Side-chain swaps in a nanobody against a GyrI-like protein

The starting design is a 124-residue nanobody modelled against a GyrI-like domain-containing protein from Bacteroidota. All structures and binding outcomes here are computational predictions, untested by experiment.

Target: MFSRIETLPEKKLLGKSKRMSFLNNTTRELWQWFQPRRPEIKNVVGTDLYSLEVYDDASFFKTFNPANEFNKWAAVEVSNFDHIPAELEKLIIPTGLYAVFIHKGPASEGKKTYEYIFYNWFTSSKYELDHRPHFAIMGPKYKAESPDSEEEIWIPVKKKA

Starting nanobody: QVQLQESGGGLVQAGGSLRLSCAASGRTVSELNVGWFRQAPGKEREFVAAVGAKDGSTYYADSVKGRFTISRDNAKNTVFLQMNSLKPEDTAVYYCAGVLATVAAAAPYGLYYWGKGTQVTVSS

This is the structural model for those sequences.
């Protein structure tokens, strides 16, 4: 559930993007492609995996159409972009303020955590969405469909004016 | 939580009409962005129409514009899809979906409340 507010410094990521929608979600195919390519990436920082949504603009969240598309990313953090393997792409997470949440349980049960974030936490918070990537960090406690799996959900925020 | 139940499906001749209903419970329908989606055999689920909670704005897929009308009846806590001039290509299972209209209208995966679907079959 809610963990903390944190300012995240800029992060350099290497990975793969895929155009999709929440109605036609192909995240599994993206990760199946990316996982065996990870050893090609040099200069990896840490062991965390990043699962990101990059939206074209802020209007994505103003209309109800689950067929609207975004870029889904599977990525790892790198210290530099000096070598970019073929078919891999760079992404920069800009410096910014985030609300960080812990999802406990199987990854397939993520709906409850996002319901809490968007229907409960934001409703009473002094923060609003900022237009930057949304992401989950799958760290050492991530265990996919295990009931004791944990992952962090990072939501870009700014203080309400 | 929110529950959605579709009704009104059935078999209809080409050129005919049907009205689908999506009854909401657990929340008032005025708190929801509600949409209709359909899935034909062997195809991906596709967007049909939606009505917004905030201002009642309506949106339609190009394939149904001018033939289908979405509406919301707050007293009945129900969203309707009036389907006119039906074609065999409209044959599908129709699903109602909703999301609470709080911070965002199009929320990340897992925020859509889905009905179980109702079959519409249009014979030629």
């Amino acid at each position: 559930m809610f963990s903390r507010i944190e300012t995240l410094p800029e992060k350099k990521l290497l990975g793969k993007s895929k155009r999709m929608s929440f109605l036609n979600n192909t995240t599994r195919e993206l990760w199946q492609w990316f996982q065996p390519r990870r050893p090609e990436i040099k200069n990896v920082v840490g062991t965390d995996l990043y699962s990101l949504e990059v939206y074209d603009d802020a209007s994505f969240f103003k209309t109800f159409n689950p067929a609207n598309e975004f870029n889904k990313w599977a990525a790892v953090e790198v210290s530099n972009f000096d070598h970019i393997p073929a078919e891999l792409e760079k992404l920069i997470i800009p410096t910014g303020l985030y609300a960080v949440f812990i999802h406990k349980g199987p990854a397939s049960e993520g709906k409850k955590t996002y319901e809490y974030i968007f229907y409960n936490w934001f409703t009473s918070s002094k923060y609003e969405l900022d237009h930057r990537p949304h992401f989950a960090i799958m760290g050492p406690k991530y265990k996919a469909e295990s009931p004791d799996s944990e992952e962090e959900i990072w939501i870009p925020v700014k203080k309400k004016a | 939580q929110v529950q959605l139940q579709e009704s009104g499906g059935g078999l209809v001749q080409a050129g005919g009409s049907l009205r689908l209903s999506c009854a909401a419970s657990g929340r008032t329908v005025s708190e929801l962005n509600v949409g209709w989606f359909r899935q034909a055999p062997g195809k991906e689920r596709e967007f049909v129409a939606a009505v917004g909670a905030k201002d009642g704005s309506t949106y339609y897929a190009d394939s149904v514009k001018g033939r289908f009308t979405i509406s919301r009846d707050n007293a009945k806590n129900t969203v309707f899809l009036q389907m006119n001039s039906l074609k065999p290509e409209d044959t599908a299972v129709y699903y109602c979906a909703g999301v609470l209209a709080t911070v965002a209208a199009a929320a990340p995966y897992g925020l859509y409340y889905w009905g179980k679907g109702t079959q519409v079959t249009v014979s030629s």

Numbering is sequential along each chain, not by an antibody scheme. The nanobody's CDR3 lies between the target's Phe60–Pro66 loop and a helix bearing Tyr114, Phe118 and Tyr119. Its framework residues Phe37, Arg45 and Trp114 meet target Leu23. Each design applies its swaps to the running best, initially this nanobody.

1. N33L and T102I replace CDR1 Asn33, which rests on target Phe64, and CDR3 Thr102, which grazes target Phe118. With both in place, predicted binding is weaker than for the running best. No reliable pose emerges to explain the loss.

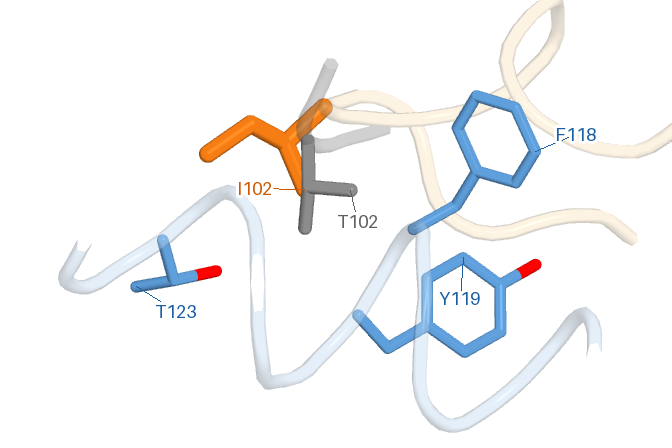
T102I overlaid on the earlier pose near target Phe118 and Tyr119, with the old side chain gray, the new one orange and target residues blue. In every panel, a dashed line is a polar contact in that particular model; the discussion ignores those that don't recur across predictions.

2. G98S and Y112R alter CDR3, where Gly98 skims target Phe64 and Tyr112 lies against target Phe64 and Pro66. In terms of predicted binding, the pair is a step backward. The pose is uncertain, but a charged arginine may suit that nonpolar patch poorly.

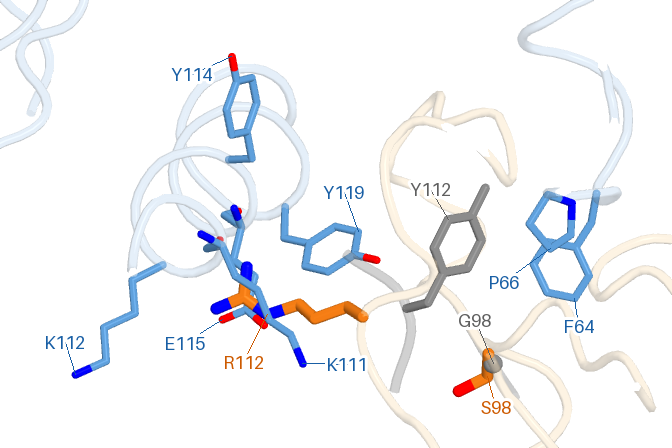
Y112R and G98S overlaid on the earlier pose, with target Phe64, Pro66 and Tyr119.

3. A104Y and P108A change Ala104, which touches target Phe61, and Pro108, which contacts target Phe22, Tyr114 and Phe118. This variant is thought to be better able to bind, and becomes the running best. Tyr104 reaches target Phe61, Phe118, Phe122, Glu128 and Leu129, hydrogen-bonding to the Leu129 backbone, while Ala108 meets only target Phe61. The ring plausibly fills an aromatic pocket, though the swaps are not separated.

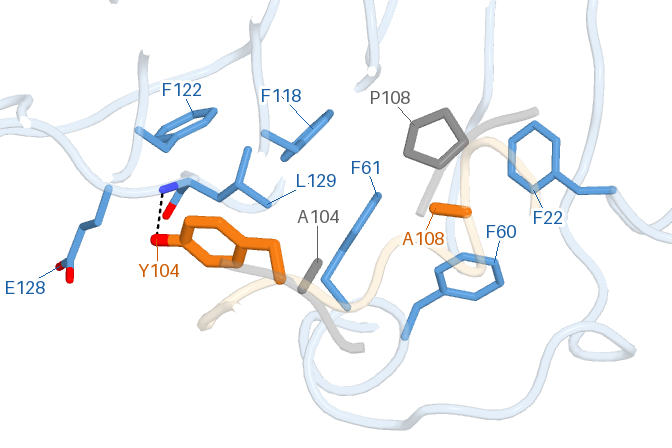
A104Y and P108A among target Phe61, Phe118, Phe122 and Leu129.

4. Y59W enlarges a CDR2 residue resting on target Thr63, and A107S adds a hydroxyl where Ala107 brushes target Phe22, Thr63, Phe64 and Pro66. The predicted affinity trails that of the running best. Without a dependable pose, the cause remains open.

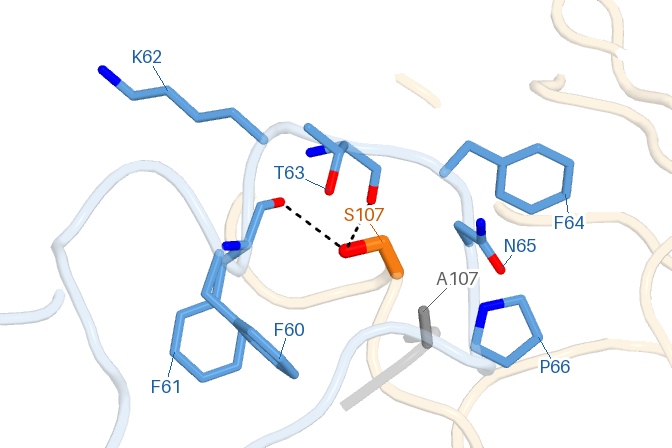
A107S beside the target loop from Phe60 to Pro66.

5. T102N and L111Y replace Thr102, at the edge of target Phe118 and Tyr119, and Leu111, which in the current model leans on target Phe64. The variant's computed affinity decreases. Its placement is unresolved, and either swap could be responsible.

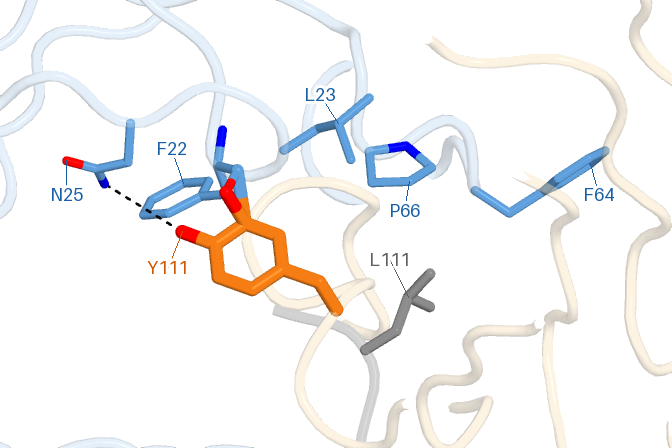
L111Y near target Phe22, Leu23, Phe64 and Pro66.

6. Y109L and Y112S remove two rings. Tyr109 packs against target Tyr114 and Phe118 and hydrogen-bonds to His134, while Tyr112 is here modelled against target Lys111, Glu115 and Tyr119. With these swaps, binding is expected to be weaker. No trustworthy pose results, although lost packing surface is a plausible cause.

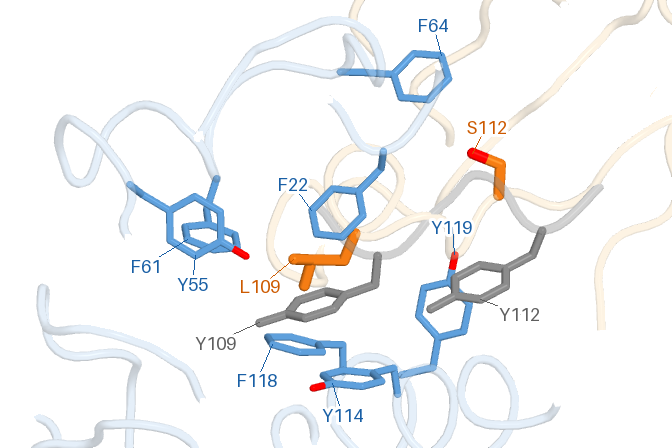
Y109L and Y112S with target Phe64, Tyr114, Phe118 and Tyr119.

7. G52H adds a side chain at a CDR2 position with no steady target contact. In predicted binding it is an improvement, and it is carried forward. His52 rests on target Thr63 and hydrogen-bonds to the backbone of target Phe64. Because this swap stands alone, the gain is its own, probably through that polar anchor, even as binder Ala50 and Tyr59 lose contact with the same loop.

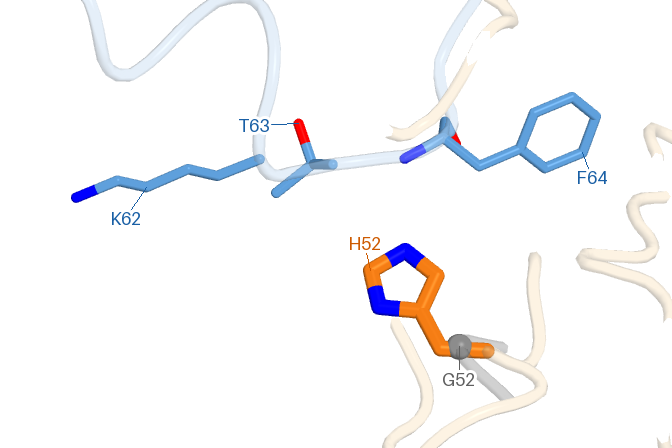
G52H beside target Lys62, Thr63 and Phe64.

8. Y109R and Y113D introduce charges. Tyr109 contacts target Tyr114, Phe118 and His134, whereas Tyr113 only skirts target Glu115 and Tyr119. The variant is thought to be much less able to bind. Arg109 nevertheless packs against target Phe22, Tyr114 and Phe118, forms a salt bridge with Glu53 and hydrogen-bonds to Tyr55. Asp113 hardly reaches the target. These contacts do not explain the loss, and show that a new salt bridge guarantees no gain.

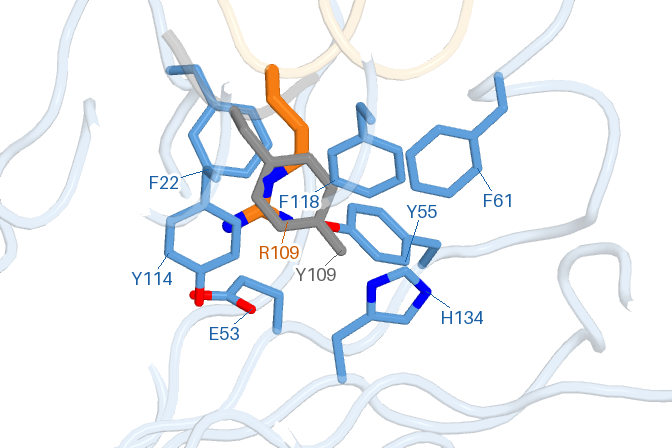
Y109R among target Phe22, Glu53, Tyr55, Tyr114 and Phe118.

9. G98D and L111P replace Gly98, just touching target Phe64, and Leu111, now against target Lys111, Tyr114 and Glu115. The computed affinity falls far below that of the running best, and no credible pose is found. Aspartate may crowd the base of CDR3, or proline may distort its backbone.

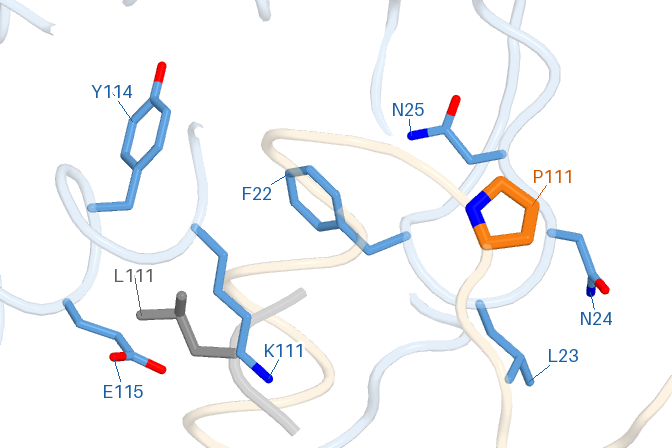
L111P overlaid on the earlier pose near target Lys111, Tyr114 and Glu115.

10. A106D changes only Ala106, which currently sits against target Tyr119. Predicted affinity decreases sharply. The pose is unreliable, but the loss belongs to this swap, likely because a carboxylate is costly to bury among aromatic side chains.

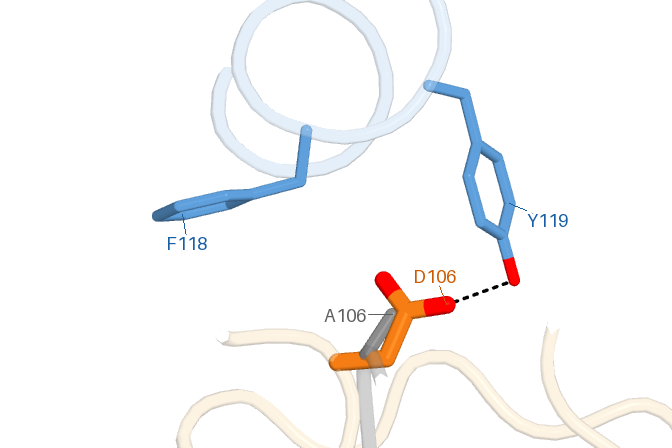
A106D beside target Phe118 and Tyr119.

11. G98T and G110F replace two CDR3 glycines, the first grazing target Phe64 and the second target Phe22 and Lys111. With both in place, modelled binding is far weaker, with no settled pose. The loop may need glycine's small size or flexibility, although every swap at position 98 has come with another.

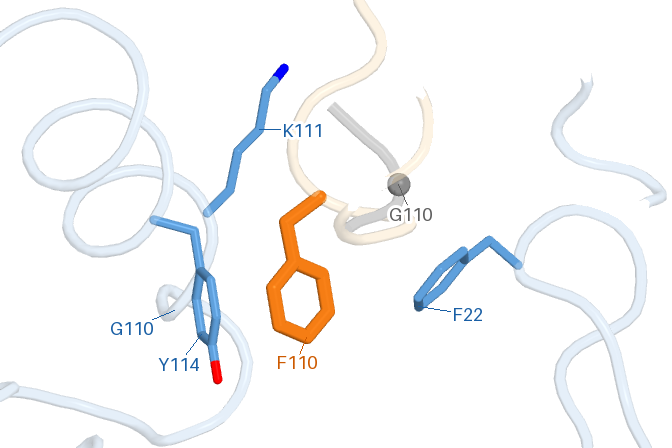
G110F near target Phe22, Lys111 and Tyr114.

12. V34I lengthens a CDR1 residue that scarcely meets target Phe64. In predicted binding it is neither a gain nor a loss, and the running best stands. Ile34 remains equally peripheral, so its extra carbon apparently adds little.

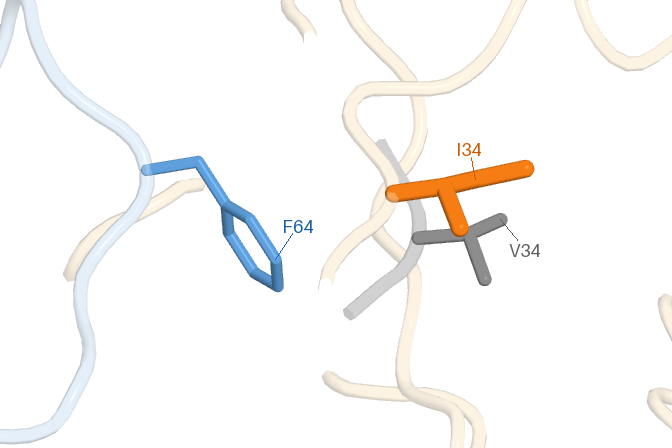
V34I near target Phe64.

13. A106F and A108P replace Ala106, on target Tyr119, and Ala108, on target Phe60 and Phe61, restoring the original proline. This variant is thought to be far better able to bind, and becomes the running best. Phe106 nestles against target Phe22, Phe60, Phe61 and Thr63 through Pro66, while Pro108 contacts target Phe22, Phe61, Tyr114 and Phe118. The phenyl ring probably fills a hydrophobic hollow and proline may stiffen CDR3, but their shares are unknown.

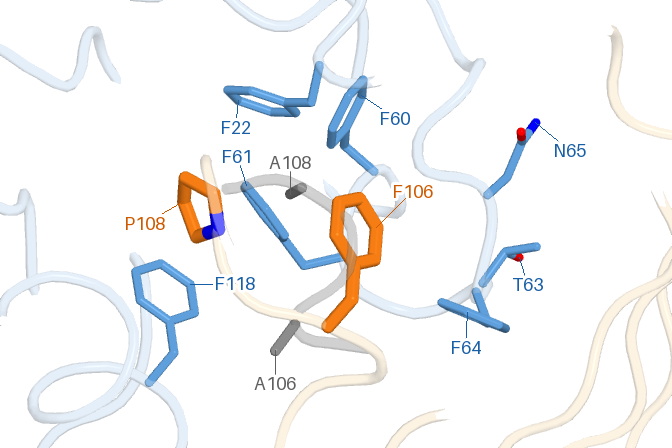
A106F and A108P among target Phe22, Phe60, Phe61, Phe64 and Phe118.

14. T102W and A107V enlarge Thr102, on target Tyr119, and Ala107, which now contacts target Glu115, Phe118 and Tyr119 and hydrogen-bonds through its backbone to Tyr119. The expected affinity trails that of the running best by a wide margin. Trp102 gains no new partner, and Val107 loses both the hydrogen bond and the Glu115 contact. Position 107 may have room for little beyond a methyl group.

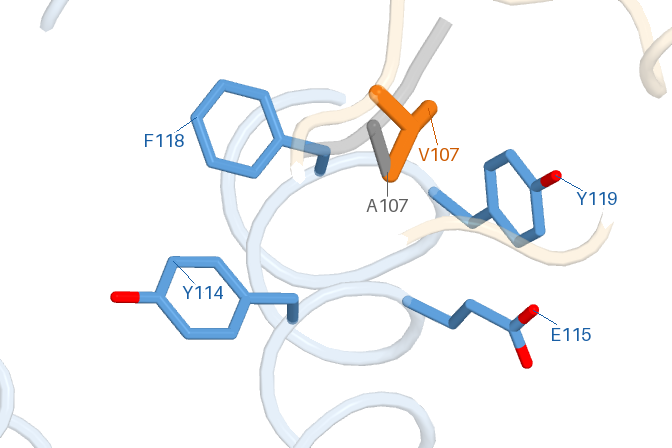
A107V against target Glu115, Phe118 and Tyr119.

15. Y104A and Y109G strip the ring of Tyr104 from its pocket by target Phe122 and Leu129, and that of Tyr109 from target Phe22, Glu53, Lys111 and Tyr114. Computed affinity drops steeply. Ala104 retains only target Phe61 and Phe118, and Gly109 makes only glancing contact. Hydrogen bonds to target Leu129, Glu53 and Lys72 disappear, suggesting that at least one tyrosine matters greatly.

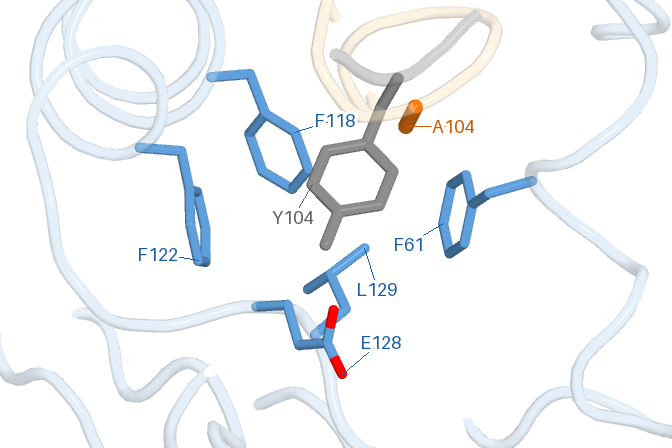
Y104A with target Phe61, Phe118, Phe122 and Leu129.

16. Y112L replaces Tyr112, again lying on target Phe64 and Pro66. With leucine in place, predicted binding is about the same, and the swap is not kept. Leu112 holds both contacts, so nonpolar bulk appears sufficient here.

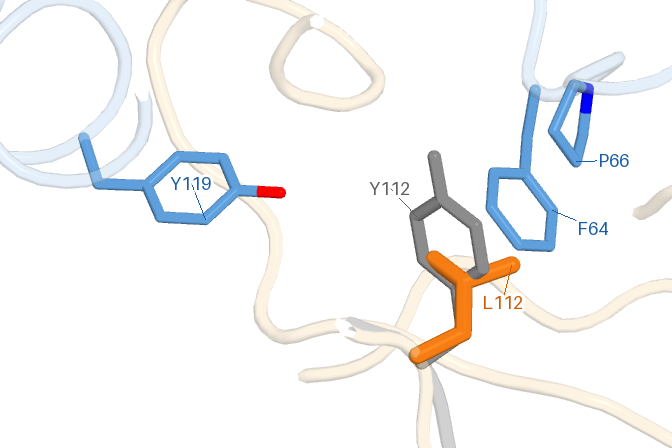
Y112L with target Phe64, Pro66 and Tyr119.

The best overall is design 13, which differs from the start by G52H, A104Y and A106F. It has a confidently modelled interface and far stronger predicted binding.

Final nanobody: QVQLQESGGGLVQAGGSLRLSCAASGRTVSELNVGWFRQAPGKEREFVAAVHAKDGSTYYADSVKGRFTISRDNAKNTVFLQMNSLKPEDTAVYYCAGVLATVYAFAPYGLYYWGKGTQVTVSS

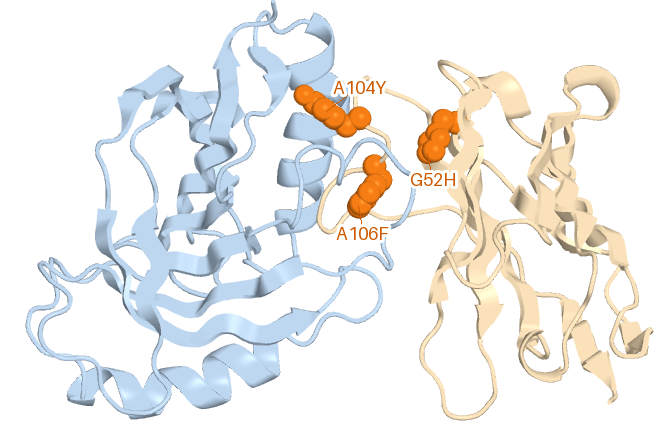
The final complex, with the target pale blue, the binder pale orange and side chains that differ from the start as orange spheres.

Against this target, the predictions favor filling an aromatic surface with hydrophobic CDR3 side chains, secured by hydrogen bonds. On the binder, they favor tyrosine at 104 reaching toward target Phe122 and Leu129, phenylalanine at 106 against the target's Phe60–Pro66 loop, and histidine at 52 bonding to that loop's backbone. Alanine at 107, proline at 108 and tyrosine at 109 complete the contact with the target helix, while position 112 accepts tyrosine or leucine.

The clearest thing to avoid is aspartate at binder position 106. More tentatively, since the evidence comes from paired swaps, the predictions disfavor replacing binder Gly98, Thr102, Tyr109, Gly110 or Leu111, enlarging Ala107, or placing arginine or serine at 112.